# Fitting a nanobody to a Deinococcus AbiEi antitoxin

How can one binder satisfy greasy side chains, exposed charges and bare backbone at once? This site on a Deinococcus transcriptional regulator, the AbiEi antitoxin of a type IV toxin-antitoxin system, presents all three. Its helices carry leucines and isoleucines among charged and hydroxyl-bearing residues, while its loops offer peptide groups for hydrogen bonding.

Target sequence, possibly one domain of the protein: MSRSPLPVSQERTRLLFETADQQSGYFTARQAEHAGYSRRLHTHYVGIGAWRRTASGVYRLRDYPWSEDEQFVQLSLWSRDAHDEPQAVVSHDTALRLHDLSDIDSARIHLTIPSTFRKIAPQGVVLHKGKVSPRDRQLRAGYTVTTPARTLVDAAKSPLSPEHLNSAVREAITRGLVRTRTLLQAVEELPPEAASRLIAALTHMPPAEVA

Starting nanobody: QVQLVESGGGLVQAGGSLRLSCAASGNISDAFKIGWYRQTPGSQRELVATIVFFNGRVAGNTNYVDSVKGRFTISGDNAKNTVYLQMSSLKPEDTAVYYCNLRMVDEDRNGVYAYWGQGTQVTVSS

Co-folded model of the target and the binder:
Amino acid sequence: MSRSPLPVSQERTRLLFETADQQSGYFTARQAEHAGYSRRLHTHYVGIGAWRRTASGVYRLRDYPWSEDEQFVQLSLWSRDAHDEPQAVVSHDTALRLHDLSDIDSARIHLTIPSTFRKIAPQGVVLHKGKVSPRDRQLRAGYTVTTPARTLVDAAKSPLSPEHLNSAVREAITRGLVRTRTLLQAVEELPPEAASRLIAALTHMPPAEVA
Amino acid sequence: QVQLVESGGGLVQAGGSLRLSCAASGNISDAFKIGWYRQTPGSQRELVATIVFFNGRVAGNTNYVDSVKGRFTISGDNAKNTVYLQMSSLKPEDTAVYYCNLRMVDEDRNGVYAYWGQGTQVTVSS
Repeated sequence: MSRSPLPVSQERTRLLFETADQQSGYFTARQAEHAGYSRRLHTHYVGIGAWRRTASGVYRLRDYPWSEDEQFVQLSLWSRDAHDEPQAVVSHDTALRLHDLSDIDSARIHLTIPSTFRKIAPQGVVLHKGKVSPRDRQLRAGYTVTTPARTLVDAAKSPLSPEHLNSAVREAITRGLVRTRTLLQAVEELPPEAASRLIAALTHMPPAEVA
Repeated sequence: QVQLVESGGGLVQAGGSLRLSCAASGNISDAFKIGWYRQTPGSQRELVATIVFFNGRVAGNTNYVDSVKGRFTISGDNAKNTVYLQMSSLKPEDTAVYYCNLRMVDEDRNGVYAYWGQGTQVTVSS
């Protein structure tokens, strides 16, 4: 004897919650439609206050617990293309902070976007054009951030001070966030100035003496 | 295991020249910096010259302590896994034990590692 299927309203509520839970309580209009919510229902749930509309085609479950990362989720969804796929990756100074590799308290959020990206950056956001392959990003709850290794490579190409770069490299290696060999291999593909900065950072590491 | 062997030291008159060699044995494919240091009795080791390299090839800038600029030249021979210090216009104050130092990463252990040679004596007489 097969189990009865869930009622339509229970099934779509479950599917929507599953999507929103992966994105800190946020979801797109298209994601809601895939869960079984017609566009009329979008208007209804905003009207009764169960959903909060945070941007065009972007909603949040009212009762979902607050998260300090919500701003990155909103920017990720802001960056989506016509296929509803987020295009931005949190990077540079913001990624350094997210990996606990920097004490710099910047008011600006740094994102890396494809060279074809055309949206105008929101206030307080710095956009960097570049490619970030899937192996160079880590998934968080509703957004991606560059891996520690890619973050350090990006930092070496940026105006970050030598003191901050050296400290970030040392901390990343000491905490096991990146393999020293991975950084050395990246040197080969960097512009000469950035390569020199990574080599200098490795030079500032206190070496283990071999007996 | 990596080993460094210095050679080329000795006694030389002021104004003369010597060429020090540092031959590396073992796998140095992950070395990124090599240098010459010197030490007199009662003092700490002093950097003399460094050269950056990667994948066994010279890949970067040289650096010299001010007191030897224009007189000493560091260079490498990748085919022989050897780094040289060409010393010219030698002065009595260049008298010291000269050490080769290699900085590298390790495949099995995270971090940076340093290897030292045993040193070679350079004595410059007036």

Every structure and outcome here is computed, with binding judged from models of the complex rather than measured. Numbering runs sequentially along each chain, not by an antibody scheme. All mutations are in the nanobody, and residues numbered above 126 always belong to the target. Each mutant is made from, and compared with, the best design so far.

## CDR3 and CDR1 along the target's loops and helices

What does Asn110Ser/Tyr113Trp do in CDR3?

Result: The mutant is a poorer predicted binder, with no reliable docked structure. In the starting design, Asn110 hydrogen-bonds to the target backbone at Ile173, Val178 and Thr180, and Tyr113 rests against Ala208 and Val210. Serine may be too short for that network, or tryptophan too bulky for its place.

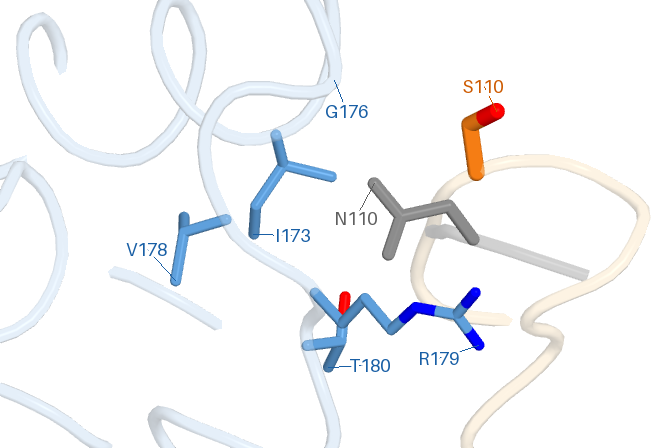
Asn110Ser near target Ile173, Val178, Arg179 and Thr180, with the old side chain gray, the new one orange and the target's residues blue. In every panel, a dashed line is a polar contact in that particular model; the text follows the consensus of the predictions, so the two can differ.

How does Phe32Met/Gly111Ser, spanning CDR1 and CDR3, fare?

Result: Predicted affinity falls, and the model cannot place the binder with confidence. Phe32 covers the hydrophobic trio Leu184, Ile199 and Leu202, while the backbone of Gly111 bonds to Thr180. Methionine is more flexible than phenylalanine and serine restricts the backbone more than glycine, so either could contribute.

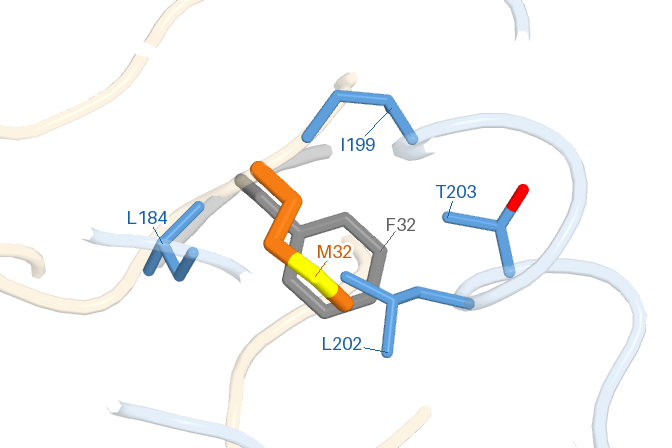
Phe32Met beside target Leu184, Ile199, Leu202 and Thr203.

What follows from Ala114Phe in CDR3?

Result: The mutant is inferior by the score and has no dependable binding arrangement. Ala114 sits against Pro207 and pairs its backbone with Ala208 and Val210 in the target's tail. Such pairing needs a close approach, which a phenyl ring probably obstructs.

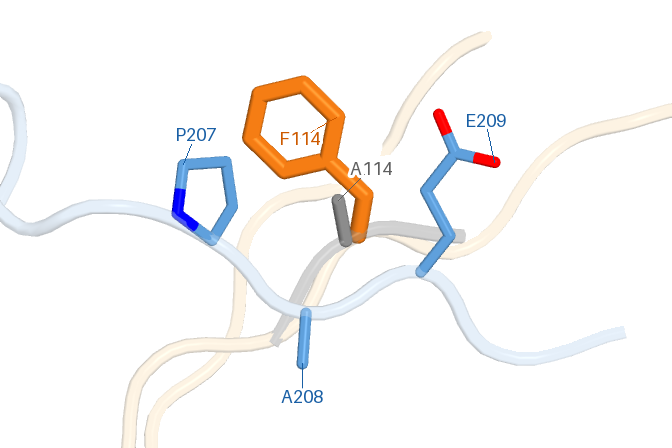
Ala114Phe next to target Pro207, Ala208 and Glu209.

And Gly111Met on its own?

Result: The modelled interaction gets weaker, again without a trustworthy complex. Gly111 bonds to Thr180 through its backbone alone. Together with the serine mutant, this suggests that the loop needs glycine's small size or conformational freedom here.

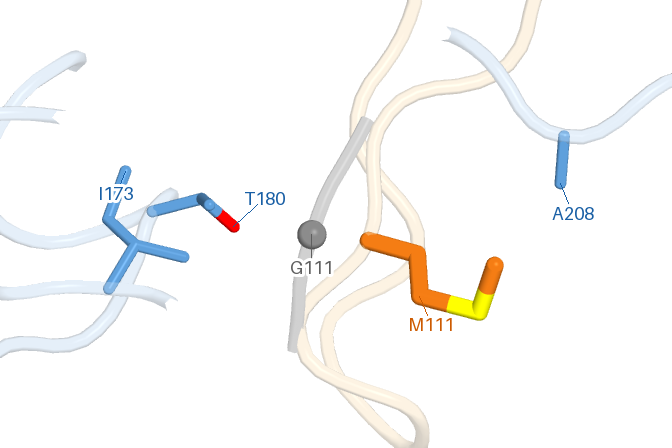
Gly111Met among target Ile173, Thr180 and Ala208.

## The helical face and the loop around Thr180

What happens with Lys33Gln in CDR1?

Result: Predicted affinity rises, and the mutation is carried forward. Lys33 only leans on Thr203, whereas glutamine hydrogen-bonds to it, and the binder's Asn61 gains a bond to Ser196. A neutral amide, able to donate and accept, plausibly suits the threonine better than a charged amine does.

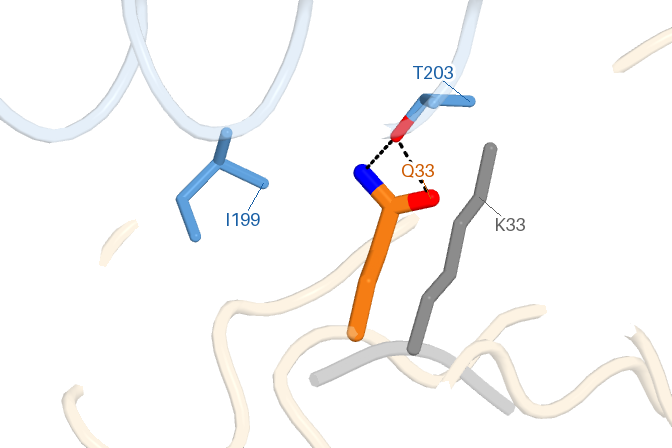
Lys33Gln beside target Ile199 and Thr203.

Where does Asn110Phe in CDR3 lead?

Result: This is a poorer predicted binder. Asparagine's bonds to Ile173, Val178 and Thr180 give way to simple contact with Gly176, and the bond from the binder's Asn61 to Ser196 disappears. The ring has no polar atoms to offer the target backbone, which likely explains the decline.

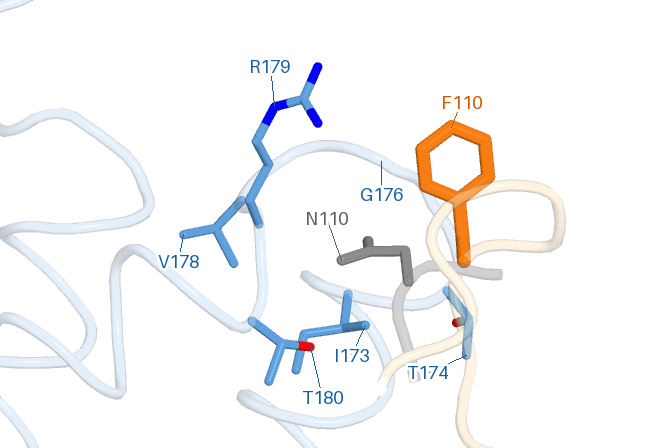
Asn110Phe near target Ile173, Gly176, Val178 and Thr180.

How does Phe54Lys/Val105His, in CDR2 and CDR3, compare?

Result: Predicted affinity is about the same, and neither mutation is kept. Phe54 lies against Leu184 and Glu188, while lysine merely grazes Glu188 without forming a salt bridge. His105 meets Thr180 and Leu184 as valine does. Both positions appear tolerant, unless the two effects cancel.

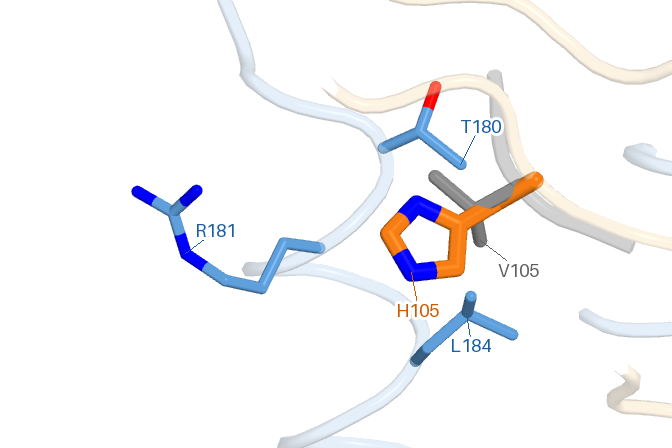
Val105His beside target Thr180, Arg181 and Leu184.

What about Phe54Leu/Asn110Leu?

Result: The modelled interaction weakens. Leu54 retains the contacts with Leu184 and Glu188, but Leu110 gives up asparagine's hydrogen bonds and only brushes Ile173 and Thr174. Leucine is roughly asparagine's size, so the missing amide is the likelier cause, though this pair does not isolate it.

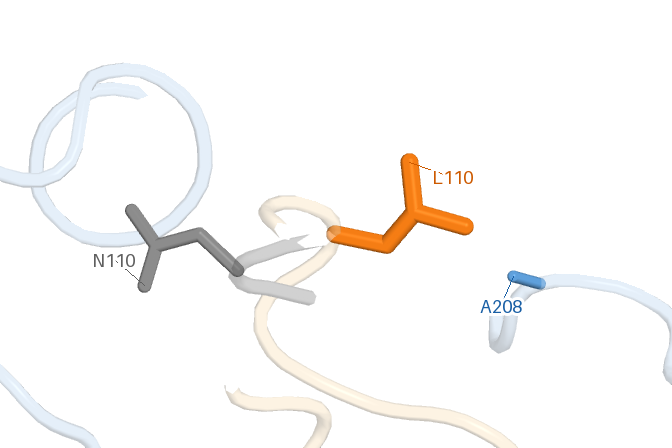
Asn110Leu with target Ala208, the old binder superimposed on the new pose.

What does Val52Gln/Tyr113Ala do across CDR2 and CDR3?

Result: The mutant is a far better predicted binder and becomes the best design so far. Val52 contacts only Ile199. Glutamine keeps that contact and hydrogen-bonds to both the side chain and the backbone of Ser196. Ala113 scarcely reaches the tail on which tyrosine rests. The binder's Phe54 trades Leu184 and Glu188 for Ala195, and its Asn55 meets Glu188. The new bonds are an appealing explanation, but removing the tyrosine may also help.

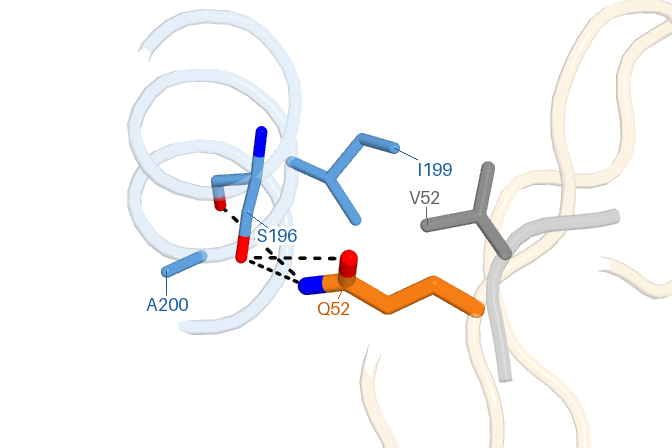
Val52Gln beside target Ser196, Ile199 and Ala200.

How does the design respond to Gln52Arg/Asp106Glu, also in CDR2 and CDR3?

Result: Predicted affinity falls sharply, and the binder changes position. Arg52 leaves Ser196 and Ile199 for a salt bridge with the target's Asp21. Asp106 skims Ala208, whereas glutamate skims the target's Thr13. The binder's Phe32 loses Leu202, and its Phe54 loses Val187 and Ala195. Arginine may be too long for glutamine's niche, and the new ion pair evidently does not make up for the losses.

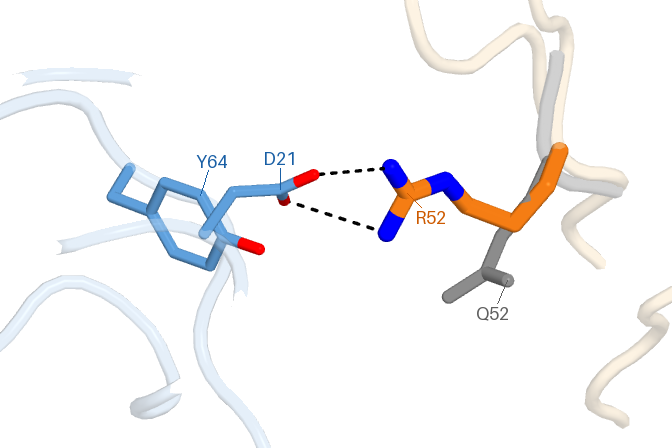
Gln52Arg with target Asp21 and Tyr64, the old binder superimposed on the new pose.

## CDR3 around Arg179 and Arg181

What is the effect of Val105Thr/Arg109Ile?

Result: The mutant is inferior by the score. Thr105 keeps valine's contacts with Thr180 and Leu184 but not Arg181, and Ile109 hardly reaches Ala208, against which arginine lies. The binder's Glu107 gains a bond to the Arg181 backbone, but Asn110 and Gly111 each lose one to Thr180. The pair may unsettle the tip of the loop.

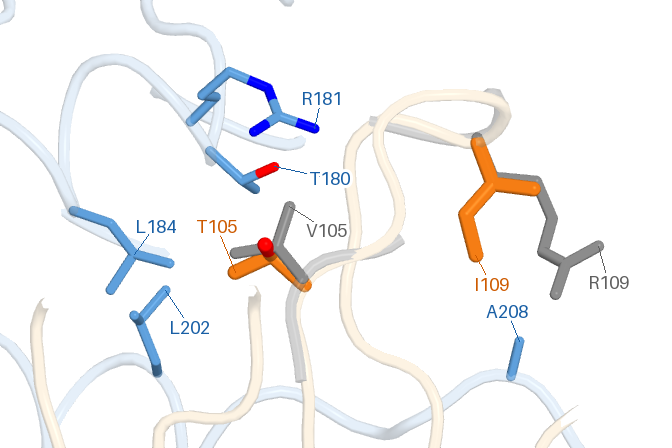
Val105Thr/Arg109Ile near target Thr180, Arg181, Leu184 and Ala208.

What does Glu107Gln change?

Result: The modelled interaction is essentially unchanged, and glutamate stays. Glu107 has a salt bridge and a backbone hydrogen bond with Arg179 and touches Arg181, while glutamine holds no lasting contact. These interactions may be worth little because water competes for the charges.

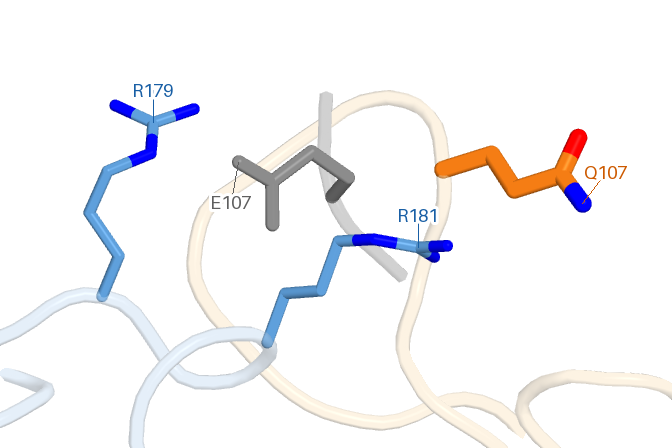
Glu107Gln facing target Arg179 and Arg181.

How does Asn110Asp/Tyr115Val fare?

Result: Predicted affinity drops. Asp110 still engages Arg179 and Thr180 but loses the backbone bonds to Ile173 and Val178. Val115 touches Val210, as tyrosine does. The backbone bonds from the binder's Glu107 to Arg179 and Gly111 to Thr180 also go. A carboxylate cannot donate hydrogen bonds to carbonyls as an amide can, which may account for the result, although the smaller residue at 115 could contribute.

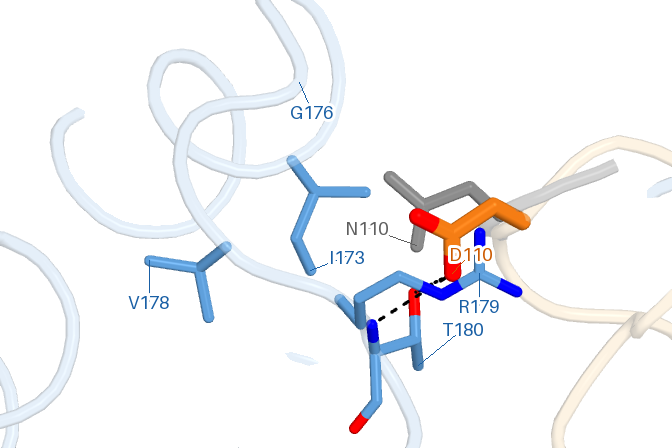
Asn110Asp near target Ile173, Val178, Arg179 and Thr180.

## The hydrophobic patch and the C-terminal tail

What comes of Phe32Leu/Phe54Ile in CDR1 and CDR2?

Result: The modelled interaction gets stronger, and both mutations are carried forward. Leu32 keeps Ile199 and Leu202 but lets go of Thr203. Ile54 rests on Ser196 instead of Val187, Ala195 and Ile199. The binder's Asp30 gains Leu184 and its Arg103 gains Pro207. Against that, Val105 loses Arg181, Glu107 its salt bridge to Arg179, and Asn110 one bond to Thr180. Smaller side chains may seat more easily, but the contacts do not clearly explain the gain.

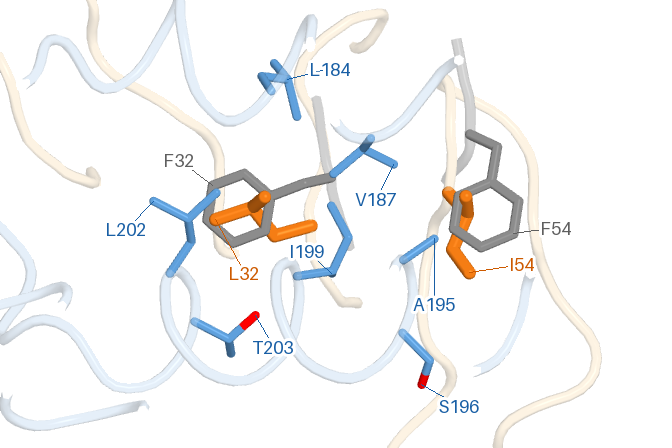
Phe32Leu/Phe54Ile against target Leu184, Val187, Ala195, Ser196, Ile199 and Leu202.

What does Val112Ile do in CDR3?

Result: Predicted affinity holds about level, so valine remains. Both residues touch Met205 and pair their backbone with Ala208, and isoleucine also reaches Leu202 and Pro207. There seems to be room for the extra carbon, but no clear reward for it.

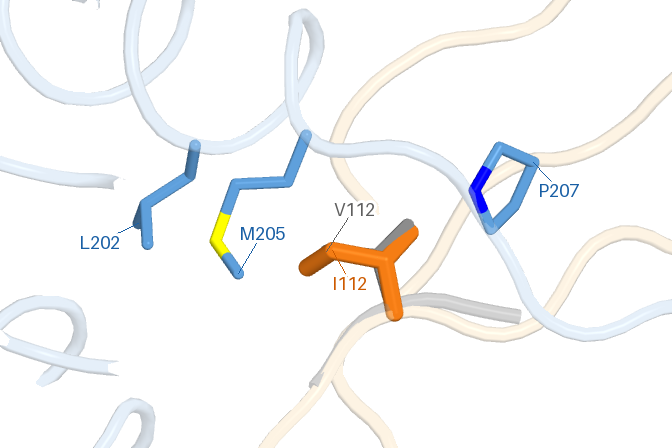
Val112Ile beside target Leu202, Met205 and Pro207.

How does Leu32Arg/Tyr115His, in CDR1 and CDR3, compare?

Result: It is a much poorer predicted binder, for which no convincing complex emerges. Leu32 nestles against Ile199 and Leu202, and Tyr115 against Val210. Putting a charge on that greasy helical patch is probably costly, and histidine offers the tail less nonpolar surface.

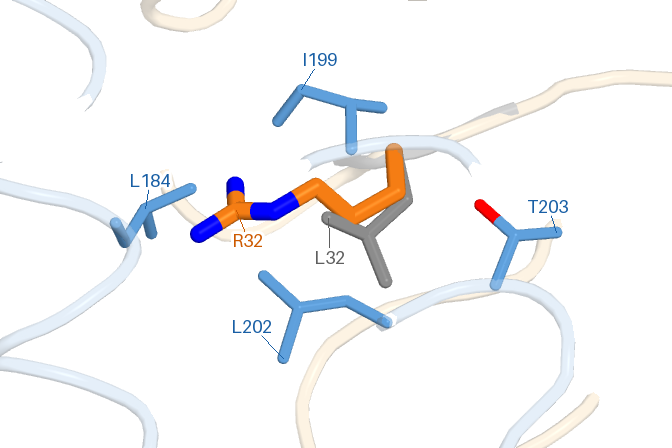
Leu32Arg near target Leu184, Ile199, Leu202 and Thr203, the mutant superimposed on the earlier design's pose.

And Leu32Gly/Tyr115His?

Result: The mutant is inferior by the score. Gly32 has only glancing contact with Ile199 and Thr203, and His115 keeps no consistent hold on the target. The binder's Asp30 loses Arg181 and Leu184, and its Asn55 loses Glu188. New contacts from Ile54 to Ile199, Arg103 to Met205 and Val105 to Leu202 do not compensate. Since this mutant and the previous one share His115, arginine at 32 is predicted to do more harm than glycine.

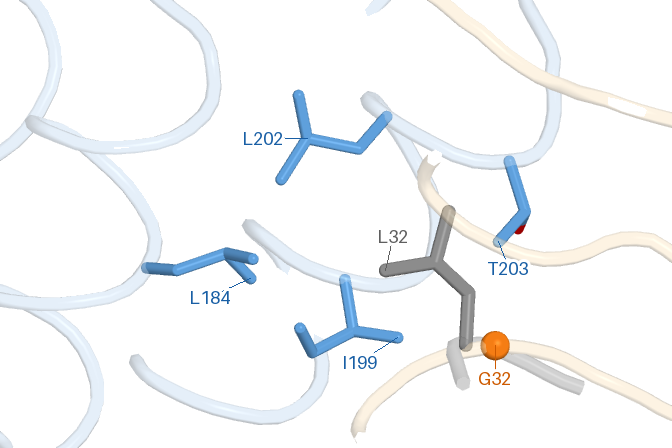
Leu32Gly near target Leu184, Ile199, Leu202 and Thr203.

## The whole interface

The best design overall carries Phe32Leu/Lys33Gln/Val52Gln/Phe54Ile/Tyr113Ala. It is a far better predicted binder than the start, and its interface is modelled with confidence.

Final nanobody: QVQLVESGGGLVQAGGSLRLSCAASGNISDALQIGWYRQTPGSQRELVATIQFINGRVAGNTNYVDSVKGRFTISGDNAKNTVYLQMSSLKPEDTAVYYCNLRMVDEDRNGVAAYWGQGTQVTVSS

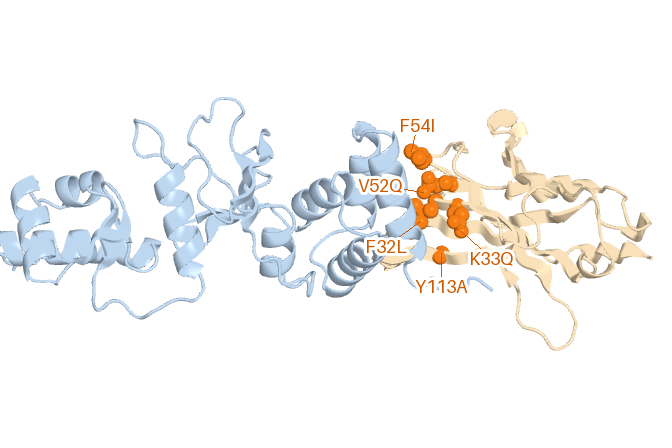
The final complex, with the target pale blue, the binder pale orange and the side chains that differ from the start as orange spheres.

## What this target wants from a binder

On the helical face, the predictions favor a hydrophobic side chain at binder position 32, such as leucine, to cover the target's Ile199 and Leu202. They favor neutral amides alongside it, with Gln33 facing Thr203 and Gln52 bonding to Ser196. Position 54 appears more tolerant. Isoleucine there and alanine at 113 belong to the best design, but like Leu32 and Gln52, each arrives with a partner mutation.

Along the target's loops, the predictions favor satisfying the backbone. Asn110 bonds to Ile173, Val178 and Thr180, and every mutant that replaces it scores worse. Glycine is preferred at 111, and Val112 and a small Ala114 pair with the tail at Ala208 and Val210, with Tyr115 alongside.

The models argue against bulk at 111 or 114, a nonpolar residue at 110 and, less directly, arginine at 32 or 52. Contacts alone are an unreliable guide, since neither removing Glu107's salt bridge nor adding packing at 112 appreciably changes predicted affinity.